Biochemist: The target is mouse thioredoxin domain-containing protein 2, specifically its thioredoxin domain: LGLGAEIETLEEGLVRVIKDKEEFEEVLKDAGEKLVAVDFSAAWCGPCRMMKPLFHSLSLKHEDVIFLEVDTEDCEQLVQDCEIFHLPTFQFYKNEEKVGEFSGALVGKLERSISELK

The starting minibinder is: GLNLTPNQKEAVKRALRKIKEFKREQIPEIAKAQKKAVRRFKRENPGASREAIERYKRGRRRLRAHSLLSGMAVIVETEFEKAEEADAAEQ

Modelled complex:
């Protein structure tokens, strides 16, 4: 009878919503050598909305990768610090360093980037 | 260049139609988001100079404009990939 709660947890996936720069930096530090995939998006961005189901699905498939979501309307300091110029933008980190980045709703590239960088 | 296959010419037509529809959908949402962001900035920074407000407006407008362009580029790429697949299938 806790089945409903478990289903809702699975639908939310393993994607962590980042609220500010401090949380972002803590996650990068705690992740160590694990790949961190970051989806920079906004609600007004149609292509961003199209990519969210895939990002969510990948979070379930790649349990050894940390998946973060950043709303650029809420986290303007991160937009500046991470140099976000287009949406959606996907950035990839290891050991607190950016190891990859691309912009645009490119389904295949998202999958390949995670597989190649992990 | 200008030596497009018939499938590529159709891809151009489809891309232009999809770009028109994409802009029609996105531009109103972008404008609304811009107004909301500027209102929030002024509320949170009541002492901001005119120059600071205009710099903020340009920065937010640039991100949204670049994102619109990126979305259109994806549409073009997608339609041309379909044309390449169709051309290959006709070989």
């Amino acid at each position: 009878l806790g089945l409903g709660a478990e289903i809702e947890t699975l639908e939310e996936g393993l994607v962590r919503v980042i609220k500010d720069k401090e949380e972002f930096e803590e996650v990068l530090k705690d992740a160590g050598e694990k790949l961190v995939a970051v989806d920079f998006s906004a609600a007004w961005c149609g292509p961003c909305r199209m990519m969210k189901p895939l990002f969510h699905s990948l979070s379930l498939k790649h349990e050894d990768v940390i998946f973060l979501e950043v709303d650029t309307e809420d986290c303007e300091q991160l937009v500046q610090d991470c140099e976000i110029f287009h949406l959606p933008t996907f950035q990839f980190y290891k050991n607190e360093e950016k190891v990859g980045e691309f912009s645009g709703a490119l389904v295949g590239k998202l999958e390949r980037s995670i597989s190649e960088l992990k | 260049g200008l030596n497009l296959t018939p499938n590529q010419k159709e891809a151009v037509k489809r891309a232009l139609r999809k770009i028109k529809e994409f802009k029609r959908e996105q531009i109103p949402e972008i404008a609304k988001a811009q107004k909301k962001a500027v209102r929030r900035f002024k509320r949170e920074n009541p002492g901001a100079s005119r120059e600071a407000i205009e710099r903020y407006k340009r920065g937010r407008r640039r991100l949204r404009a670049h994102s619109l362009l990126s979305g259109m580029a994806v549409i073009v790429e997608t339609e041309f990939e379909k044309a390449e697949e169709a051309d290959a299938a006709e070989q």

Structural biologist: All structures and binding outcomes here are computed predictions, not measurements.

Biochemist: What happens with Glu29Val/Tyr56His in the binder?

Structural biologist: Glu29, on helix 1, grazes the target's Trp44, while Tyr56, on helix 2, rests against the target's Glu76 and hydrogen-bonds to it. The calculation disfavors this mutant relative to the start, which remains the working design. No reliable pose emerges. Histidine may be too short to keep the hydrogen bond, but either swap could be responsible.

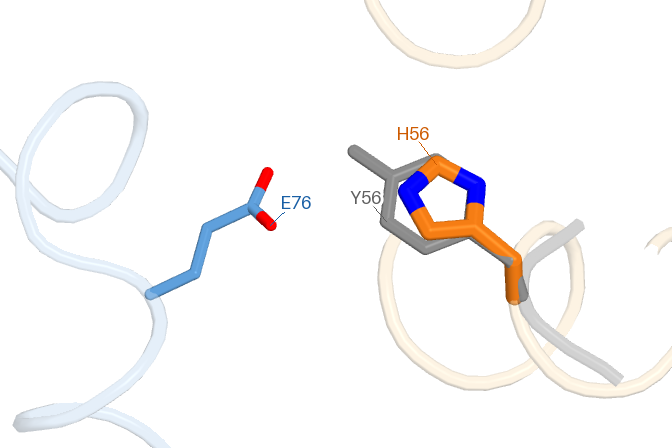
Tyr56His overlaid on the starting pose near target Glu76, with the old side chain gray, the new one orange and target residues blue. The close-ups each come from a single predicted structure, whose polar contacts are dashed; the text follows the consensus of the predictions, so the two can differ.

Biochemist: How about Ile30Met/Ser67Ala?

Structural biologist: Ile30, on helix 1, and Ser67, on helix 2, both lie against target Trp44. Ser67 also touches target Leu87 and hydrogen-bonds to its backbone. The pair is disfavored, and its placement is uncertain. Alanine has no hydroxyl for that bond, a plausible cost, though methionine may contribute.

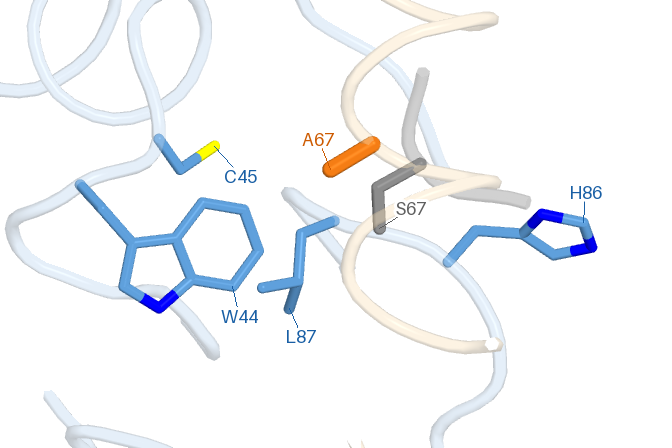
Ser67Ala beside target Trp44, Cys45, His86 and Leu87.

Biochemist: And Glu29His/Ala37Phe?

Structural biologist: Both helix 1 residues make only glancing contact, Glu29 with target Trp44 and Ala37 with target Glu73. This mutant is disfavored by the calculation. It has no dependable pose, so I can only suggest that one or both rings fit poorly at the interface's edge.

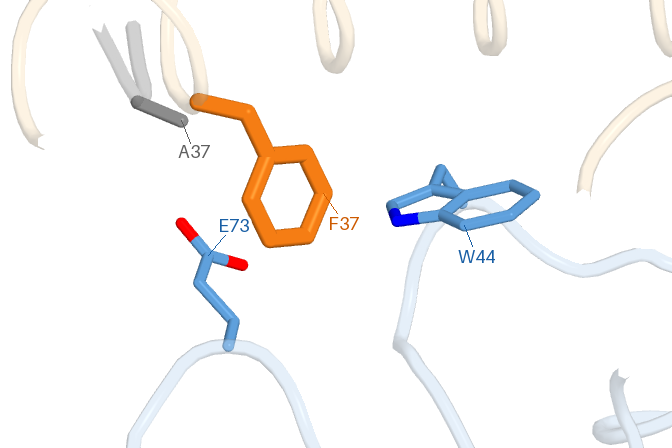
Ala37Phe near target Trp44 and Glu73.

Biochemist: What does Gln26Asn/Glu29Ile do?

Structural biologist: Gln26 reaches from helix 1 to hydrogen-bond with the target backbone at Trp44 and Gly46, and Glu29 skims that tryptophan. The calculation disfavors the combination and leaves its contacts unresolved. Asparagine keeps the amide but is one carbon shorter, so it may fail to reach the loop. Isoleucine's share is unknown.

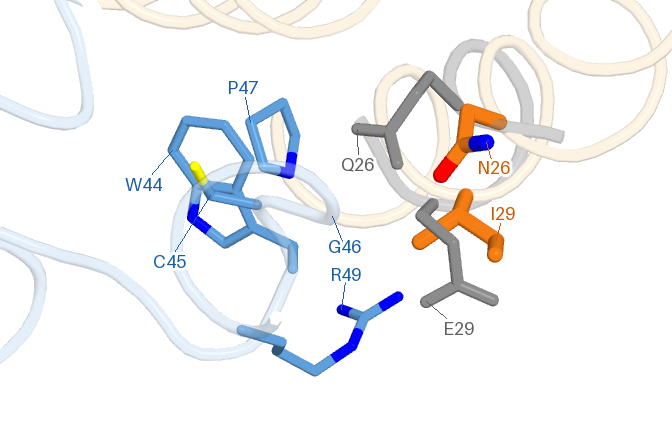
Gln26Asn/Glu29Ile with target Trp44, Gly46, Pro47 and Arg49.

Biochemist: What about Ile30Ala/Ser70Gln?

Structural biologist: Ile30 leans on target Trp44, and Ser70, on helix 2, meets target His86. These swaps are disfavored, with no clear binding arrangement. A long, polar glutamine might sit awkwardly against the target's loops, but its effect cannot be separated from alanine's.

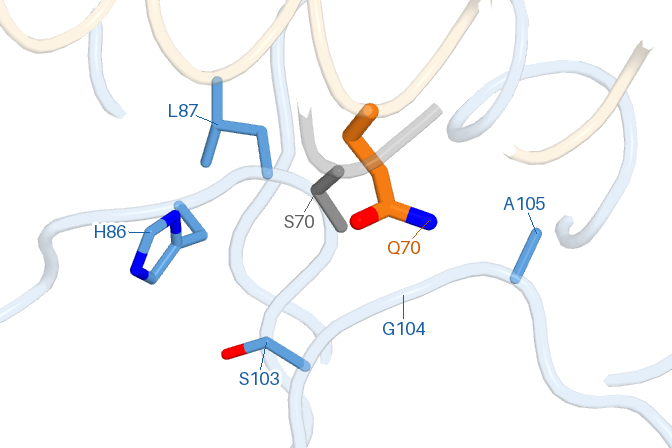
Ser70Gln among target His86, Leu87, Ser103, Gly104 and Ala105.

Biochemist: How does Arg60Asn/Val74Thr fare?

Structural biologist: On helix 2, Arg60 forms a salt bridge with target Glu73, and Val74 sits against target Leu106. The calculation disfavors this mutant and cannot place it reliably. Asparagine removes a charge facing an acidic residue, while threonine puts a hydroxyl into a hydrophobic contact. Either could hurt.

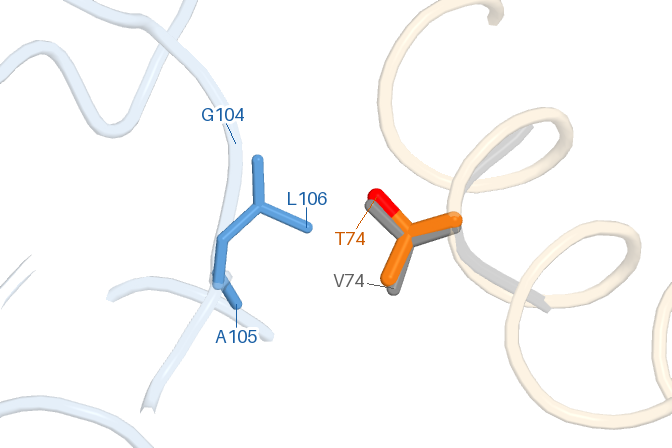
Val74Thr overlaid on the starting pose near target Gly104, Ala105 and Leu106.

Biochemist: And Phe22Trp/Glu29Asn?

Structural biologist: Phe22, on helix 1, covers target Pro47, and Glu29 has its light contact with target Trp44. The pair is disfavored by the calculation, and no trustworthy pose results. Tryptophan may be too bulky beside the proline, although this mutant alone cannot establish that.

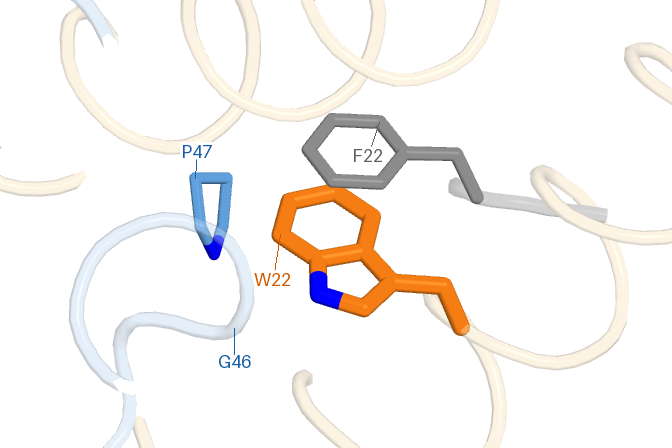
Phe22Trp beside target Gly46 and Pro47.

Biochemist: What comes of Arg60Ala/Arg64Tyr?

Structural biologist: Both helix 2 arginines form salt bridges with target Glu73, and Arg64 also lies along target Trp44. The calculation disfavors replacing them together. The new contacts are uncertain, but removing both positive charges probably leaves that glutamate less well paired.

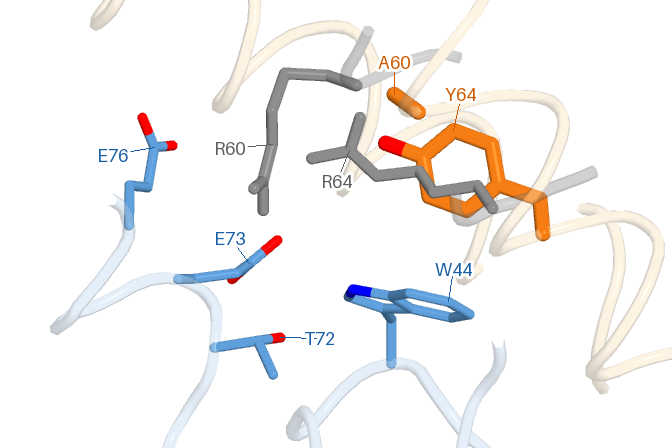
Arg60Ala/Arg64Tyr with target Trp44, Thr72, Glu73 and Glu76.

Biochemist: What about Phe22Trp alone?

Structural biologist: This changes only the ring resting on target Pro47. It is disfavored, again without a settled pose, so tryptophan carries a predicted penalty of its own. The likely reading is that its larger ring system does not fit this spot.

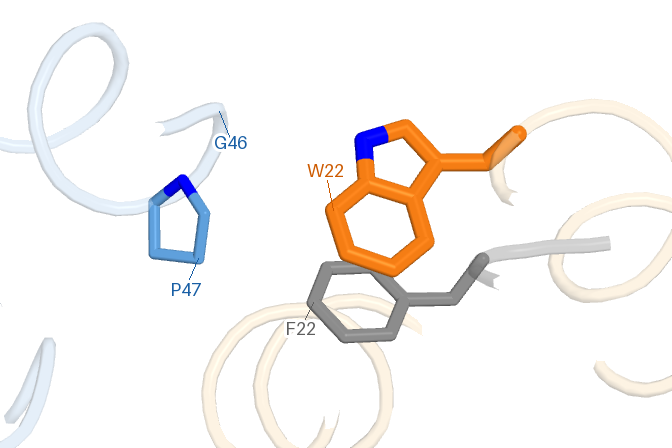
The single swap Phe22Trp near target Gly46 and Pro47.

Biochemist: And Arg60Gln/Leu63Tyr?

Structural biologist: Arg60 pairs with target Glu73, while Leu63, a turn along helix 2, nestles against target Phe85 and His86. This mutant is disfavored by the calculation, and its geometry is unclear. Lost charge or added bulk could explain that. Each mutant lacking Arg60 fares worse, though always with a second swap present.

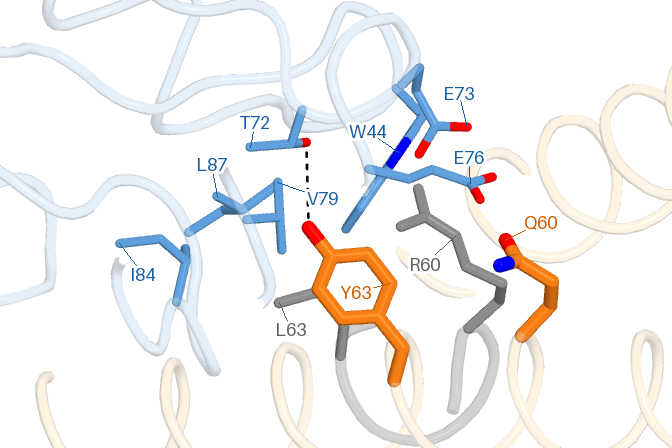
Arg60Gln/Leu63Tyr with target Trp44, Glu73, Glu76, Ile84 and Leu87.

Biochemist: How about Glu21Arg/Glu29Leu?

Structural biologist: Glu21, on helix 1, has no consistent contact with the target, and Glu29 only brushes target Trp44. The calculation disfavors the pair and offers no firm pose. The contacts do not explain this result.

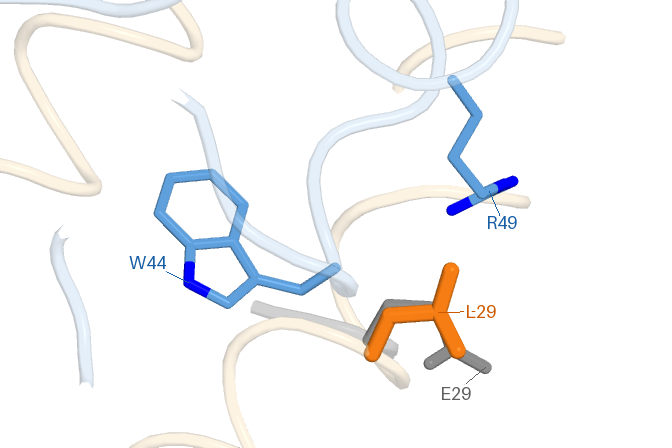
Glu29Leu near target Trp44 and Arg49.

Biochemist: What does Glu25Arg do?

Structural biologist: Glu25, on helix 1, makes a salt bridge with target Arg49. The reversal is disfavored, so the start is still the working design. There is no reliable structure to inspect, but the swap probably turns an attraction into repulsion between two arginines.

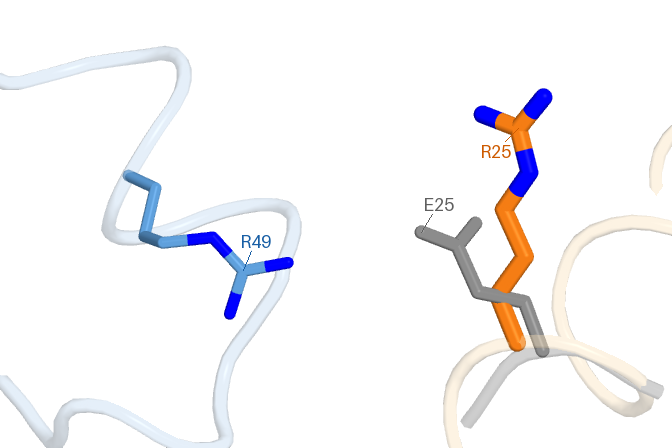
Glu25Arg beside target Arg49.

Biochemist: And Arg64Tyr/His66Ala?

Structural biologist: Arg64 contacts target Trp44 and Glu73, while His66, also on helix 2, just grazes target Phe85 and His86. The calculation strongly favors this mutant, which becomes the working design. Tyr64 gives up the salt bridge but stays against Trp44, and Ala66 settles onto His86. The binder's Leu63 gains contact with Trp44, while its Ser67 loses packing against target Leu87.

An aromatic ring may suit the tryptophan, and a small alanine may let the helix sit closer, but neither swap is isolated. Tyr64 also appears in the disfavored Arg60Ala/Arg64Tyr, suggesting that keeping Arg60, adding Ala66, or both make the difference.

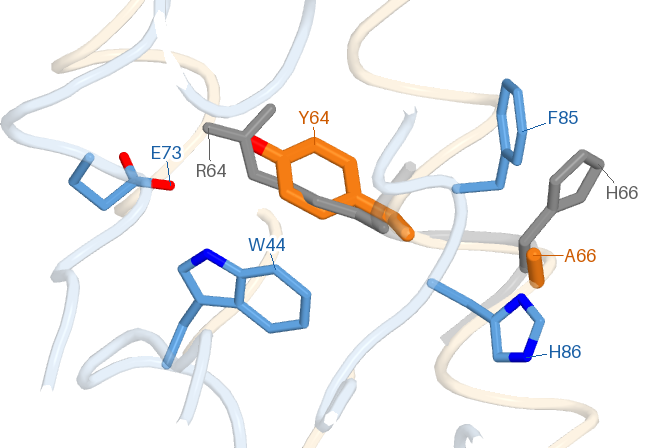
Arg64Tyr/His66Ala with target Trp44, Glu73, Phe85 and His86.

Biochemist: From there, what about Leu63Val/Ser70Pro?

Structural biologist: Leu63 now touches target Trp44 and His86, and Ser70 lightly meets target His86 and Gly104. The mutant is strongly disfavored, with no credible pose. Valine has less reach than leucine, and proline lacks the backbone amide hydrogen a helix needs, so either could disturb this face of helix 2.

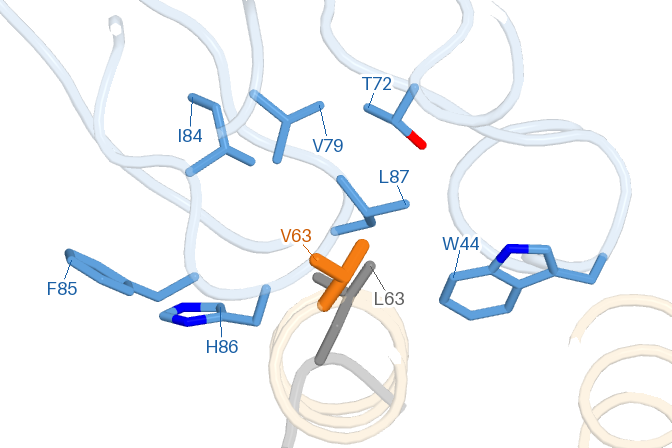
Leu63Val overlaid on the working design's pose near target Trp44, Phe85, His86 and Leu87.

Biochemist: How does Leu63Phe/Tyr64Pro compare?

Structural biologist: Both existing residues press against target Trp44, and Leu63 also meets target His86. The calculation disfavors this pair by a wide margin, so the working design stands. The new contacts cannot be assigned. Proline removes the aromatic ring and probably distorts the helix, while phenylalanine might add crowding.

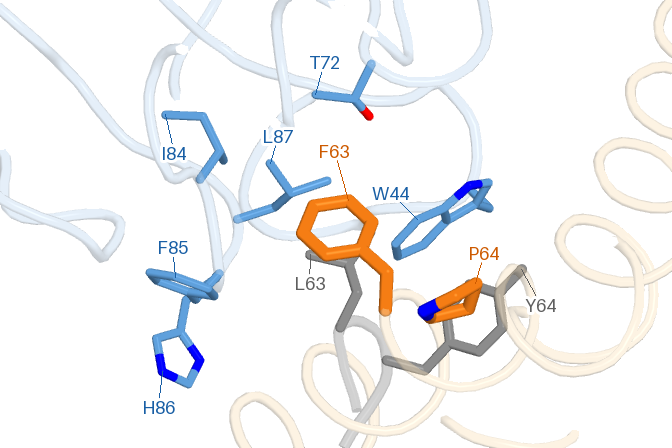
Leu63Phe/Tyr64Pro among target Trp44, Ile84, Phe85, His86 and Leu87.

Biochemist: What happens with Phe22Leu/Ile30Ser?

Structural biologist: Phe22 rests on target Pro47, and Ile30 on target Trp44. This mutant is favored by the calculation, and both swaps enter the working design. Leu22 and Ser30 keep those same partners. The binder's Gln26 now lies against Trp44 but loses its hydrogen bonds to the target backbone, and its Ser67 gains packing against target His86 and Leu87.

Smaller side chains may let the helices settle differently around these loops. Size alone is no guarantee, given the result for Ile30Ala/Ser70Gln, and the credit here belongs to the pair.

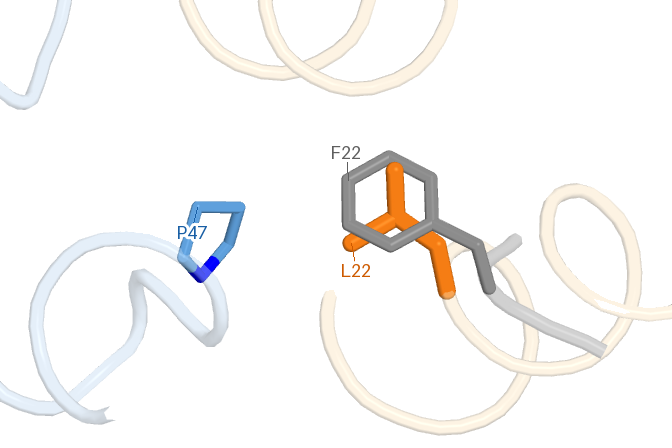
Phe22Leu beside target Pro47.

Biochemist: And Glu77Asn?

Structural biologist: Glu77, on helix 2, only skims target Leu106. The swap is neither favored nor disfavored to any clear degree, so the working design keeps glutamate. Asn77 makes no persistent contact, which suggests that this position lies outside the main interface.

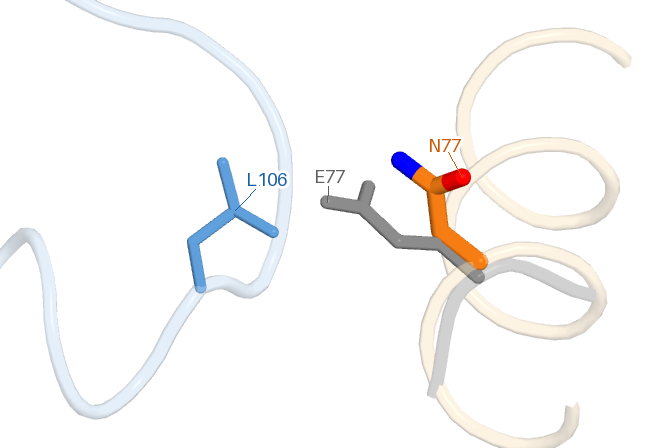
Glu77Asn near target Leu106.

Biochemist: What about Ser70Val?

Structural biologist: In the working design, Ser70 sits against target His86. The calculation favors valine, and it is carried forward. Val70 keeps that contact, while the binder's Gln26 regains its hydrogen bond to the backbone of target Gly46 and its Ser67 loses contact with His86. Because this swap stands alone, the gain is its own. A compact, nonpolar side chain probably covers the histidine better than serine does.

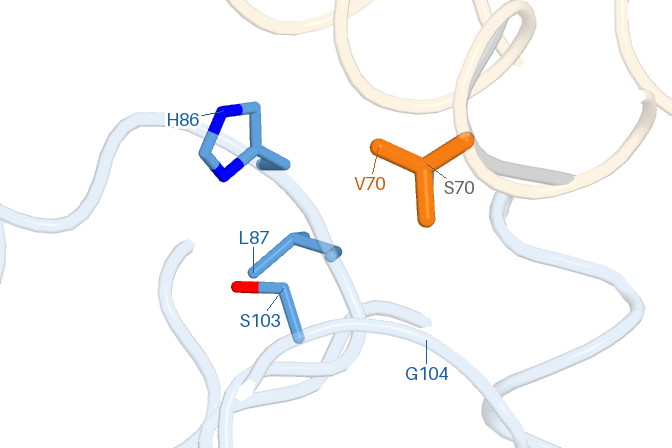
Ser70Val with target His86, Leu87, Ser103 and Gly104.

Biochemist: Which design ranks highest overall?

Structural biologist: The one carrying Phe22Leu/Ile30Ser/Arg64Tyr/His66Ala/Ser70Val, which the calculation strongly favors over the start. Its modelled interface is confidently placed, and its sequence is: GLNLTPNQKEAVKRALRKIKELKREQIPESAKAQKKAVRRFKRENPGASREAIERYKRGRRRLYAASLLVGMAVIVETEFEKAEEADAAEQ

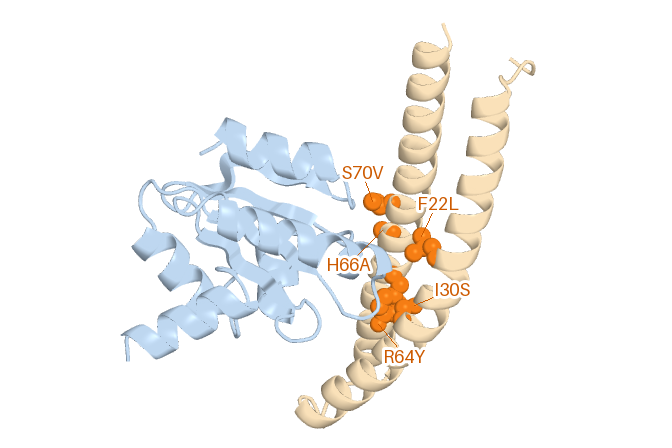
The whole final complex, with the target pale blue, the binder pale orange and side chains that differ from the start as orange spheres.

Biochemist: So what does this target want from a binder?

Structural biologist: The predictions favor two helices fitted closely around the target's loops. Target Trp44 is the hub, surrounded by the binder's Gln26, Glu29, Ser30, Ala33, Leu63, Tyr64 and Ser67. An aromatic residue at binder position 64 is favored together with alanine at 66, as is leucine at 22, over target Pro47, together with serine at 30. Compact nonpolar side chains suit the neighboring surface, with Ala66 and Val70 on target His86, and Val74 on target Gly104 and Leu106.

Around that packing, the favored designs keep complementary polar groups. Binder Glu25 pairs with target Arg49, while binder Arg40 and Arg60 face the target's acidic Glu73 and Glu76. The binder's Tyr56 hydrogen-bonds to that Glu76, and its Gln26 and Ser67 to the target backbone at Gly46 and Leu87, respectively.

The predictions argue most directly against arginine at binder position 25 and tryptophan at 22. With less certainty, because the swaps come in pairs, they also discourage removing Arg60, replacing Glu29 or Leu63, shortening the hydrogen-bonding side chains, and putting proline into helix 2.